# Binding a Shouchella phosphoesterase: questions and answers at a loop-built site

What stands out at this site? It is a single lysine, the only residue of the site that sits on a helix; everything around it is loop. The target is a phosphoesterase from Shouchella, and the binder is a 65-residue minibinder.

Target sequence: MKVLIVSDSHGWQAPLQQVIERHAEEVEQMIHVGDSQLPADAEALLGVHTVAGNCDMPAEFVQERLLTWENVQVWVTHGHLYGVKKSCQTLVAAAKGKGVPVVVYGHTHVAISEMVDGVLCINPGSIRLPRGYEHGTYCIVDVNEGAIAVCYFTIEGRVVEEMSRTFSL

Starting binder: RSMSREYFLYMLKKAKYGGLDLEELKDVIINYLEQQGADEELFEFFMGIEDDEELKEEFERLLNQ

Modelled complex:
């Protein structure tokens, strides 16, 4: 199962749409992790599981989603309600309290995937305003029988091998 | 697409209550300036503001024009 994950596109509808269209026939699920700064009916978000970030109107999107990758439960939240700019401690504690092995978040604009206290934390970085890297990014997750491969891309579609990692749950 | 005046007023209000930091508010302002077809001088003016309260005040003036 392949999943496209994008975040923090901050009003860049055309580049966001290009990323989505590039992978739409390849992936089974698409997620936008918040701060799209678009209305809920934006064409770029059609068929995309979207959550609200801190720069979104609260009436446009739900705050959180619970999704399934094969038999794996995934919690999707922008992360701004969980202090992720300071640390992932509150986010990870909340994921453990929910019994969810995977959390997808954004807000920091830092592309990173890491196992923290038994919870896989995936941040696709920012489409528009990257931090800690010079290019906008997104990721594709390939889920196969408990192996989770996270592959990062620049917004132009170039693989970022140094950020790409595989995890076993 | 074009964001409503209601969106920008809501985000300014949110920033006044500490719901947006300096960078987040600058990002909202960038979207407004792009939507208005602002020139480079106006863009550079807002992006050069380092004081949080000054940024809120200048954006409020702009929205009320």
């Amino acid at each position: 199962m392949k999943v496209l994950i994008v975040s923090d596109s901050h009003g860049w509808q055309a580049p966001l749409q290009q990323v989505i269209e590039r992978h739409a026939e390849e992936v089974e699920q698409m997620i936008h992790v918040g701060d799209s700064q678009l209305p809920a009916d934006a064409e770029a978000l059609l068929g995309v599981h979207t959550v609200a970030g801190n720069c979104d109107m609260p009436a446009e999107f739900v705050q959180e989603r619970l999704l399934t990758w094969e038999n794996v439960q995934v919690w999707v939240t922008h992360g701004h309600l969980y202090g992720v700019k300071k640390s992932c401690q509150t986010l990870v504690a909340a994921a453990k309290g929910k019994g969810v092995p995977v959390v997808v978040y954004g807000h920091t604009h830092v592309a990173i995937s890491e196992m923290v206290d038994g919870v896989l934390c995936i941040n696709p970085g920012s489409i528009r305003l990257p931090r800690g890297y010079e290019h906008g990014t997104y990721c594709i997750v390939d889920v196969n029988e408990g192996a989770i491969a996270v592959c990062y891309f620049t917004i132009e579609g170039r693989v970022v091998e140094e950020m790409s990692r595989t995890f076993s749950l | 697409r074009s964001m409503s005046r209601e969106y920008f007023l809501y985000m300014l209000k949110k920033a006044k209550y500490g719901g947006l930091d300096l960078e987040e508010l600058k990002d909202v302002i960038i979207n407004y300036l792009e939507q208005q077809g602002a020139d480079e001088e106006l863009f550079e003016f807002f992006m050069g503001i380092e004081d949080d309260e000054e940024l809120k005040e200048e954006f409020e003036r702009l929205l009320n024009q």

That lysine is the target's Lys85. Near it lie the target's His10 and the stretch from Asn54 to Pro58. Further out are Gln37, Leu38 and Pro39, then Glu60, and on another side Arg128, Leu129 and Arg131. The site therefore offers positive charge, greasy patches and exposed loop backbone. The binder meets it mainly with its first two helices and the loops beside them.

Both the structures and the verdicts below are computed, from modelled complexes, and nothing here has been measured. Each mutant is compared with the running best, which changes only when a mutant is predicted to beat it.

## Around Lys85 and Cys55

Problem: Would the swaps Met11Ala, Glu23Asp and Glu24Phe, made together, hurt how this binder sticks to the target? Position 11 is on the binder's helix 1, and 23 and 24 are on helix 2.

Solution: Yes, the trio is predicted to hurt binding badly, so the starting design stays the running best. There, the binder's Met11 packs against the target's Cys55 and Asp56. Its Glu24 pairs with Lys85, hydrogen-bonds to Asn54 and rests on Cys55, despite sitting close to the like-charged Asp35. Glu23 only grazes Arg131. The mutant has no reliable placement for any of the three. Phe24 cannot pair with a lysine and Ala11 is small, but the trio alone cannot say which swap does the damage.

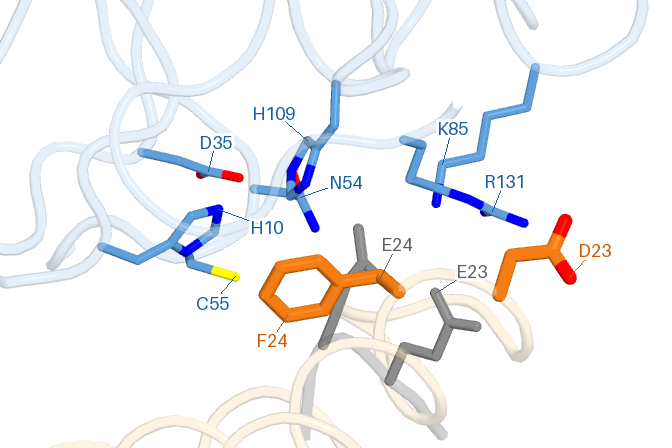
Glu24Phe and Glu23Asp near the target's Asn54, Cys55, Lys85 and Arg131, with the old side chains gray, the new ones orange and the target's residues blue. Dashes in these pictures mark polar contacts in a single prediction; the description keeps to bonds found in a majority of the models.

Problem: Does Glu23Asp, on its own, impair binding of this binder to the target?

Solution: No; binding is predicted to be left intact, and the running best is unchanged. Glu23 makes only slight contact with the target's Arg131, and Asp23 does the same. The swap keeps the negative charge and shortens the side chain, which probably matters little where contact is so thin. The harm in the previous mutant therefore more likely comes from Met11Ala, Glu24Phe or both.

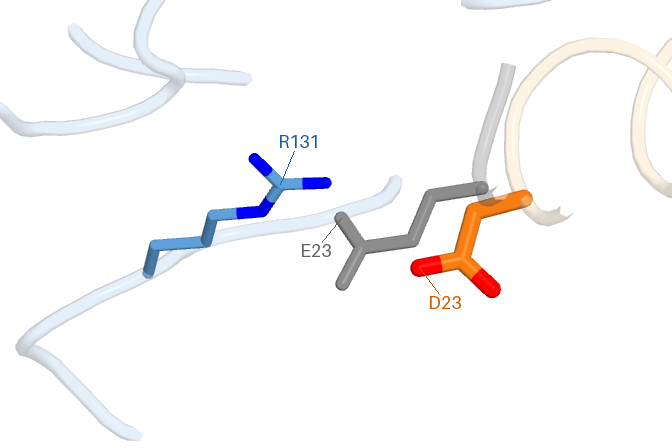
Glu23Asp beside the target's Arg131.

## From Leu38 across to Arg128

Problem: Does the variant with Met3Asn, Asn31Gln and Glu34Trp retain less affinity for the target than the running best? Position 3 is in the binder's opening loop; 31 and 34 are on helix 2.

Solution: Yes, it is predicted to retain less, and the swaps are dropped. In the running best, Met3 packs on the target's Gln37 and Leu38. Asn31 hydrogen-bonds to the backbone of His10 and to Arg128, and Glu34 forms a salt bridge with Arg128. None of the replacements settles into a dependable position. Trp34 lacks the charge to pair with an arginine, and Asn3 is less greasy than methionine, but the blame cannot be divided among the three.

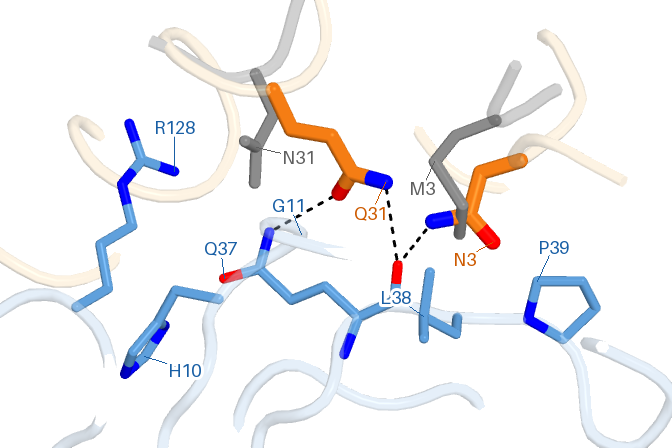
Met3Asn and Asn31Gln near the target's His10, Gln37, Leu38 and Arg128.

## Helix 1 over Cys55 and Met57

Problem: Could Met11Lys weaken the interaction with the target?

Solution: Yes, it likely weakens it, and the predicted loss is large. The running best keeps Met11, which packs on the target's Cys55 and Asp56. Lys11 finds no trustworthy placement there. A likely reason is that a charged side chain is a poor substitute for a greasy one in a packed spot, even with Asp56 nearby.

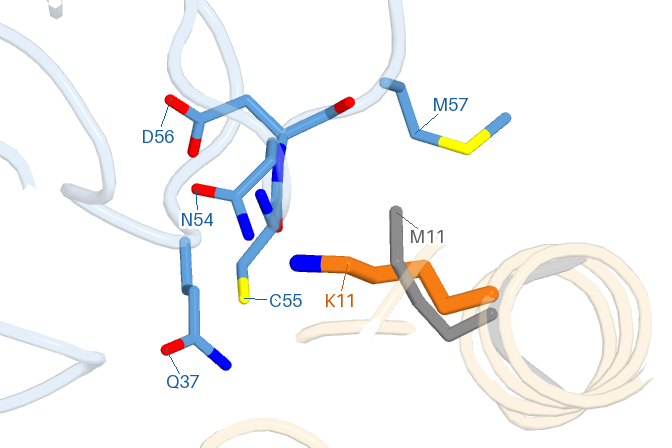
Met11Lys laid onto the earlier design's pose, near the target's Cys55, Asp56 and Met57.

Problem: Would Met11Lys hurt how this binder sticks to the target if Ile30Leu, on helix 2, came with it?

Solution: Yes, the pair is predicted to hurt binding badly, and neither swap is kept. Met11 again gives up its packing on the target's Cys55 and Asp56, while Ile30 had only light contact with Arg128. Both new side chains are left without a clear position. Met11Lys is enough to account for the fall, since it fares as poorly alone; what Ile30Leu does by itself stays unknown.

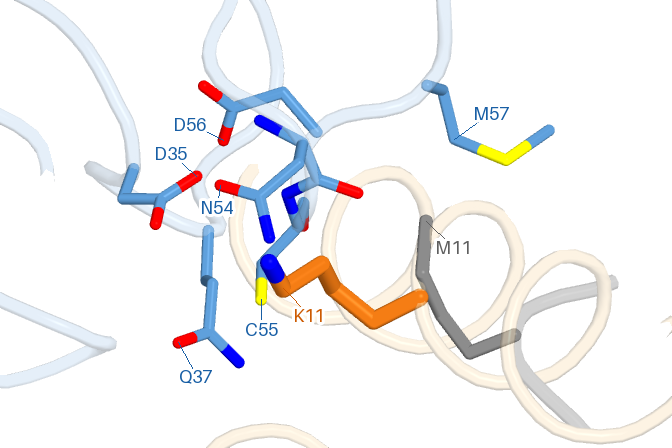
Met11Lys laid onto the earlier design's pose, near the target's Asn54, Cys55, Asp56 and Met57.

Problem: Does combining Lys14Asp, on helix 1, with Glu34Asn, on helix 2, impair binding of this binder to the target?

Solution: Yes, binding is predicted to be impaired, and the running best stands. Its Lys14 hydrogen-bonds to the backbone of the target's Asn54, and its Glu34 forms a salt bridge with Arg128. Neither new side chain can be placed with confidence. Asn34 has no charge to offer the arginine and Asp14 reverses the charge at its position, but the pair does not show which change matters.

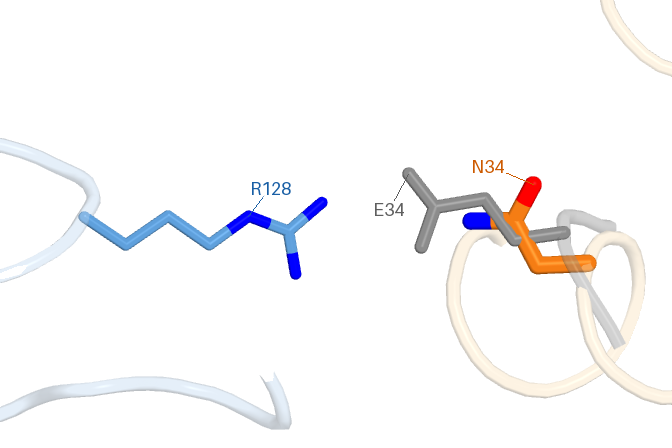
Glu34Asn beside the target's Arg128.

Problem: Does the Tyr7Thr variant, changed on helix 1, retain less affinity for the target than the running best?

Solution: Yes, it is predicted to retain far less, so Tyr7 stays. That tyrosine hydrogen-bonds to the target's Gln37 and to the backbone of Cys55, and its ring packs on Met57. Thr7 has no well-defined place in the model. Threonine keeps a hydroxyl but loses the ring, so it is probably too small to do both jobs.

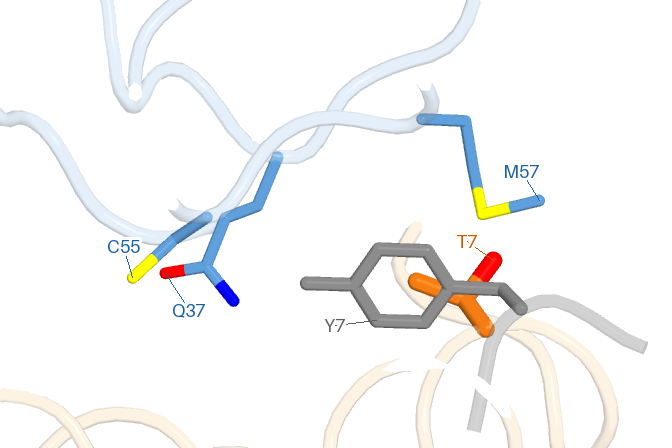
Tyr7Thr near the target's Gln37, Cys55 and Met57.

## Helix 2 beside Arg128 and His10

Problem: Could Ile30Arg weaken the interaction with the target?

Solution: Unlikely; it is predicted to strengthen it by a wide margin, and Arg30 joins the running best. The contacts do not explain why. Ile30 hardly met the target's Arg128, and Arg30 now sits near that same residue with a like charge, which should be unfavorable if anything. The one gain elsewhere is that the binder's Glu6 packs on Met57, which seems small beside the size of the change.

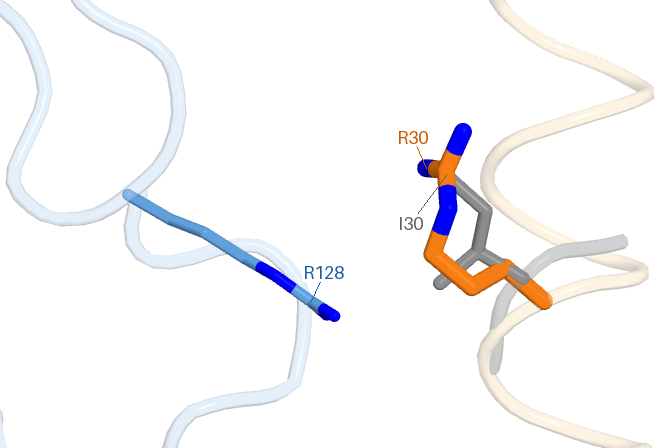
Ile30Arg beside the target's Arg128.

Problem: Would Asp27Asn and Glu34Asp together, both on helix 2, hurt how this binder sticks to the target?

Solution: No, likely no real effect is the prediction, and the pair is not carried forward. Asp27 hydrogen-bonds to the target's His10 and Gln37 and packs on His10. Asn27 keeps the packing, with a backbone hydrogen bond to Gln37. Asp34 holds the salt bridge with Arg128. Elsewhere, Val28 gains packing on Cys55 and Asn31 gains contacts with Gln37, while Glu6 and Glu24 lose packing on Met57 and Cys55. Gains and losses seem to balance.

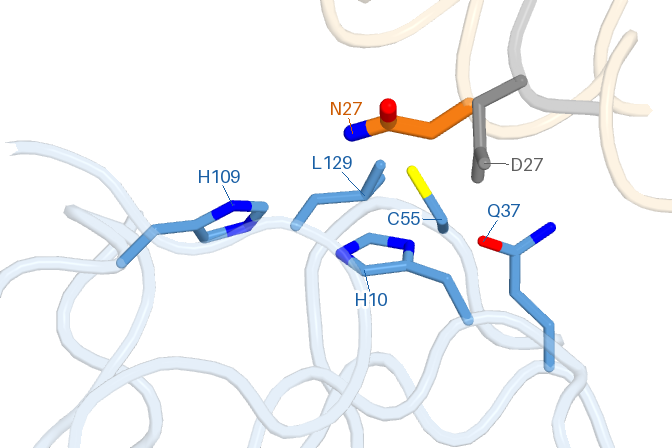
Asp27Asn near the target's His10, Gln37 and Leu129.

## The opening loop at Leu38 and Glu60

Problem: Does Met3Arg impair binding of this binder to the target?

Solution: No, it is predicted to improve binding plainly, and Arg3 enters the running best. Met3 packed on the target's Gln37, Leu38 and Pro39. Arg3 still packs on Leu38 and Pro39, hydrogen-bonds to the backbone of Leu38 and forms a salt bridge with Glu60. The likely reason is opposite charge: arginine can pair with that glutamate, and methionine cannot.

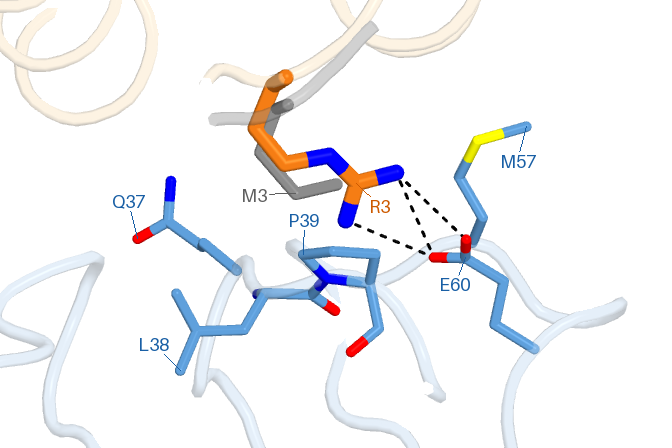
Met3Arg near the target's Leu38, Pro39 and Glu60.

## Gln37 and its neighbors

Problem: Does the variant with Asn31Val, on helix 2, and Arg61Lys, on helix 4, retain less affinity for the target than the running best?

Solution: No, it is predicted to hold more, and both swaps are carried forward. Asn31 had hydrogen bonds to the backbone of the target's His10 and to Arg128; Val31 gives these up and packs on Gln37. Position 61 has no lasting contact before or after. Nearby, Asp27 trades its side-chain hydrogen bonds for a backbone one to Gln37. Val31 is the likelier source of the gain, perhaps because it has no polar group to strip of water, but the two swaps are never separated.

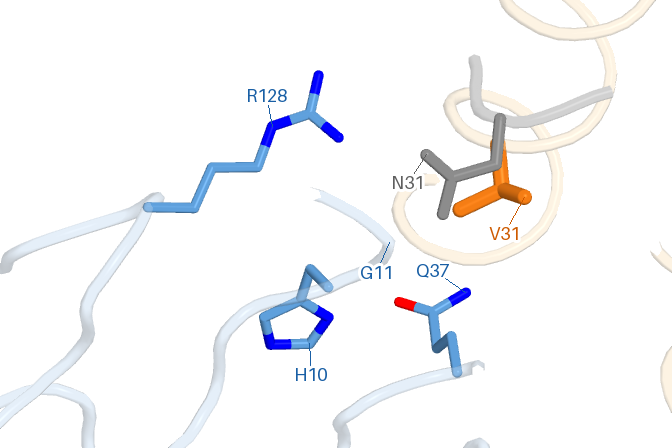
Asn31Val near the target's His10, Gln37 and Arg128.

Problem: Could Tyr7Trp weaken the interaction with the target?

Solution: Yes, it likely weakens it, with a large predicted drop, and Tyr7 is kept. Trp7 still packs on the target's Met57 and also on Gln37, but the hydrogen bonds to Gln37 and the Cys55 backbone are gone. Arg30 also loses its packing on Arg128. Here the ring remains and the tyrosine hydroxyl does not, so that hydroxyl probably matters as well as the ring.

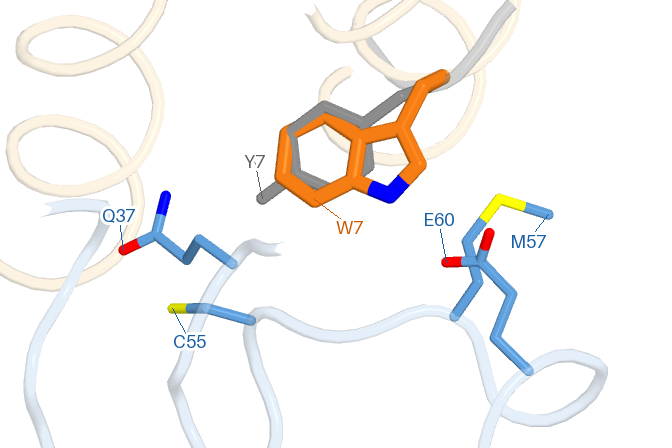
Tyr7Trp near the target's Gln37, Cys55 and Met57.

Problem: Would Glu34Gly hurt how this binder sticks to the target?

Solution: No, likely no real effect is predicted, and the running best keeps Glu34. The swap removes the salt bridge with the target's Arg128, and Arg30 loses its packing on the same residue. Even so, the prediction barely moves. The bridge may add little overall, as can happen when charges give up water to pair.

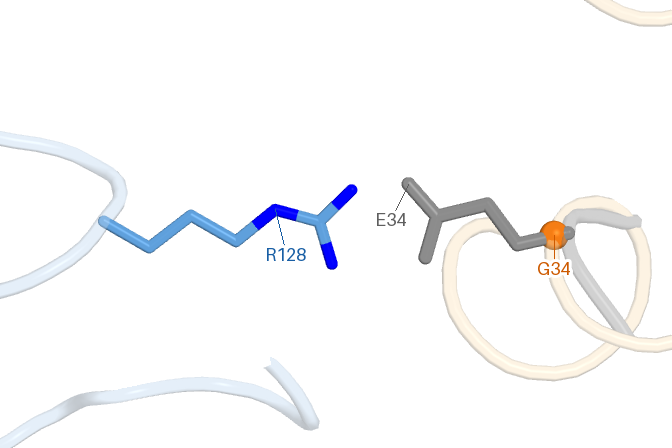
Glu34Gly beside the target's Arg128.

Problem: Does Val31Gln impair binding of this binder to the target?

Solution: Yes, binding is predicted to be severely impaired, so Val31 stays. Valine packs on the target's Gln37. Gln31 hydrogen-bonds to that residue's side chain and backbone, which looks like a gain, yet the binder's Tyr7 loses its own hydrogen bond to Gln37. The polar side chain may also pay more in lost water than its new bonds return.

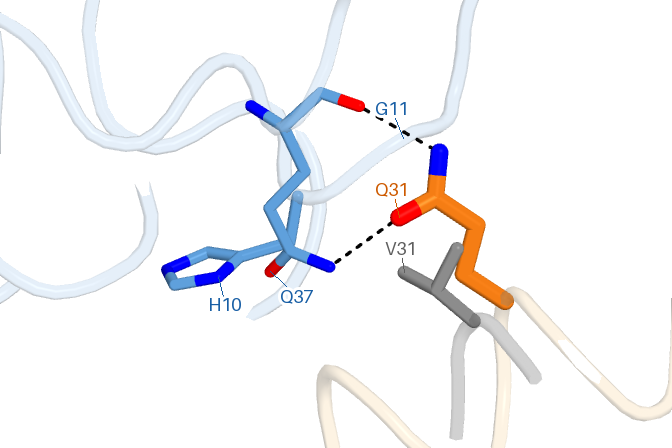
Val31Gln near the target's His10, Gly11 and Gln37.

## The binder's first residue

Problem: Does the Arg1Tyr variant retain less affinity for the target than the running best?

Solution: No, it is predicted to retain about the same, and the swap is not adopted. Arg1 just brushes the target's Gln13, whereas Tyr1 packs on Gln13, Leu38 and Pro39. The added contact brings no predicted benefit, possibly because holding a loose chain end in place has its own cost.

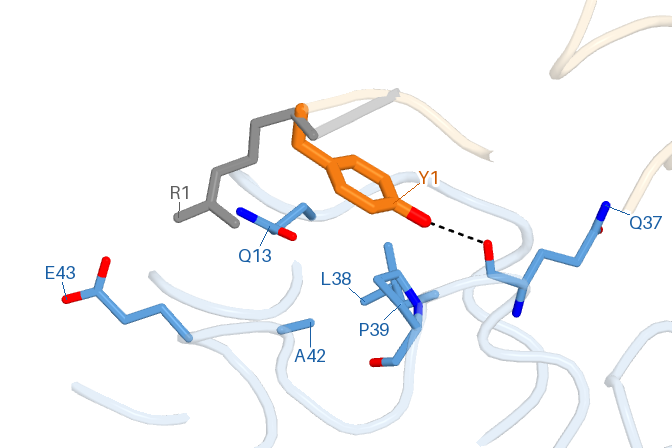
Arg1Tyr near the target's Gln13, Leu38 and Pro39.

## Asn54, Lys85 and His10

Problem: Could Lys14Ser and Lys16Arg, on helix 1, together with Glu24Asp, on helix 2, weaken the interaction with the target?

Solution: Unlikely; the trio is predicted to strengthen it, and all three swaps join the running best. Ser14 gives up the hydrogen bond Lys14 made to the backbone of the target's Asn54, and position 16 has no lasting contact either way. Asp24 keeps both the salt bridge with Lys85 and the hydrogen bond to Asn54, though not the packing on Asn54. Elsewhere, Gly19 gains a backbone hydrogen bond to Asn54 and Asp27 packs on Leu129, while Arg30 loses its packing on Arg128. Which swap brings the gain is not resolved.

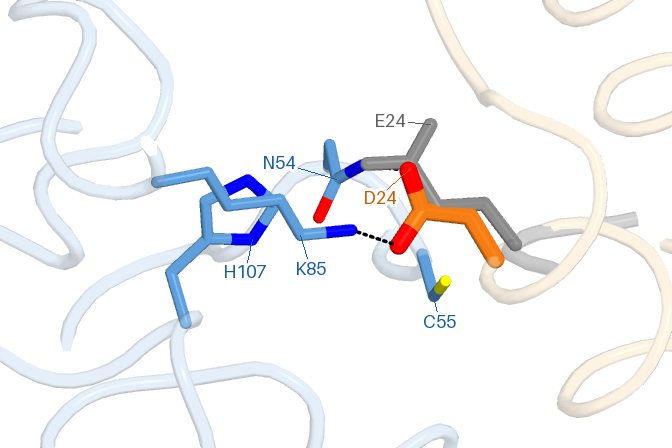
Glu24Asp near the target's Asn54, Cys55 and Lys85.

Problem: Would Asp27Glu hurt how this binder sticks to the target?

Solution: Yes, it is predicted to hurt, and Asp27 stays. The residue's own contacts do not show why: Glu27, like Asp27, packs on the target's His10 and Leu129 and makes a backbone hydrogen bond to Gln37. The losses are around it, where Gly19 drops its bond to Asn54, Arg30 its packing on Leu129 and Val31 its packing on Gln37. The longer side chain may disturb a close fit.

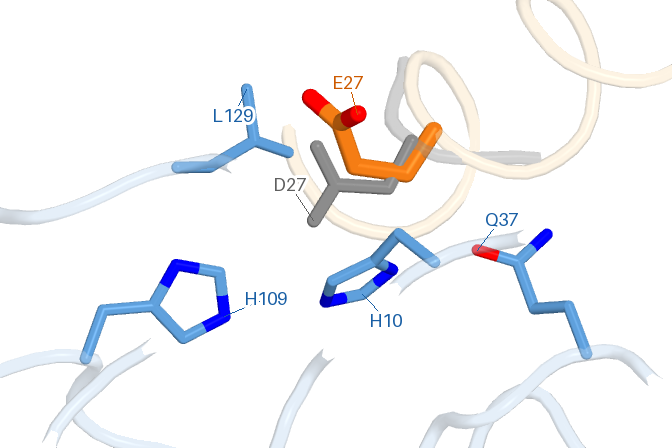
Asp27Glu near the target's His10, Gln37 and Leu129.

Problem: Does Asp24Gln impair binding of this binder to the target?

Solution: Yes, binding is predicted to be strongly impaired, and Asp24 stays. Asp24 pairs with the target's Lys85 and hydrogen-bonds to Asn54, while Gln24 has no position the model can vouch for. Glutamine is polar but uncharged, so the likely loss is the charge that answers the lysine.

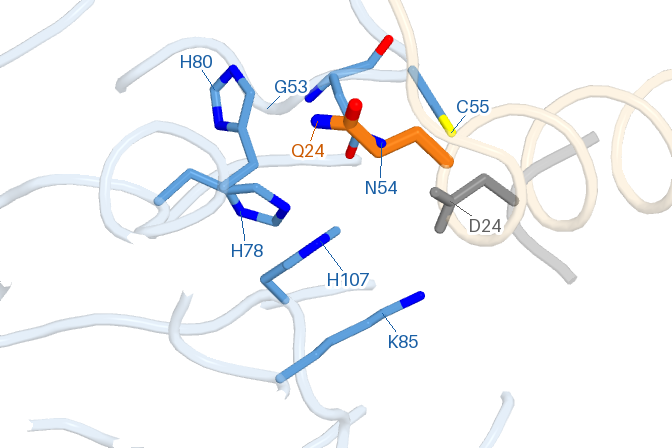
Asp24Gln laid onto the earlier design's pose, near the target's Asn54 and Lys85.

## The design that comes out ahead

The overall best is the mutant that gained Lys14Ser, Lys16Arg and Glu24Asp, on top of Ile30Arg, Met3Arg, Asn31Val and Arg61Lys. It is predicted to bind far better than the starting design.

Final binder: RSRSREYFLYMLKSARYGGLDLEDLKDVIRVYLEQQGADEELFEFFMGIEDDEELKEEFEKLLNQ

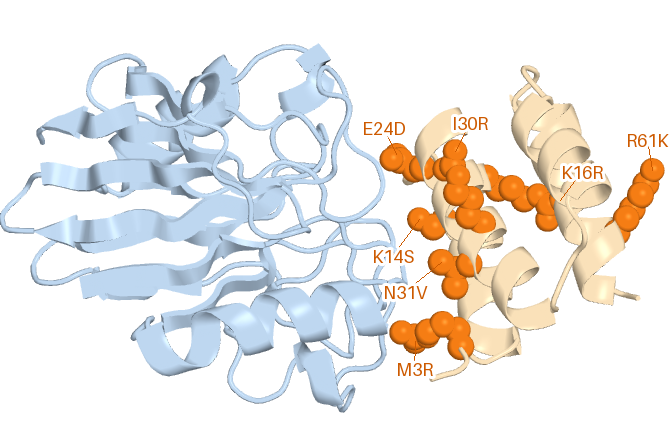
The whole final complex, with the target pale blue, the binder pale orange and the side chains that differ from the start as orange spheres.

## What this target wants from a binder

The predictions favor an acid at binder position 24, facing the target's Lys85 and Asn54. Glutamate and aspartate both serve there, while uncharged glutamine fares badly. On helix 1, they favor tyrosine at position 7, where neither threonine nor tryptophan replaces its ring and hydroxyl together, and greasy methionine at position 11, against Cys55, Asp56 and Met57. Lysine fails at 11, and alanine fails in company.

At position 3, arginine suits the Leu38 loop and Glu60 better than methionine. At 31, compact, greasy valine is favored against Gln37, and glutamine is best avoided even though it forms more hydrogen bonds. At 27, aspartate is preferred to the longer glutamate, while asparagine looks tolerable in the one pairing tried. Arginine at 30 is strongly favored for reasons the contacts leave open.

Other positions seem more forgiving. The salt bridge from 34 to Arg128 looks dispensable, 23 accepts either acid, and extra contact from residue 1 adds nothing. At 14, serine appears in a better design and aspartate in a worse one, both alongside other swaps, so that lesson stays tentative. Overall, the predictions reward matched charge at Lys85 and Glu60 and a close greasy fit at Cys55, Met57 and Gln37, and they do not reward contacts simply for being more numerous.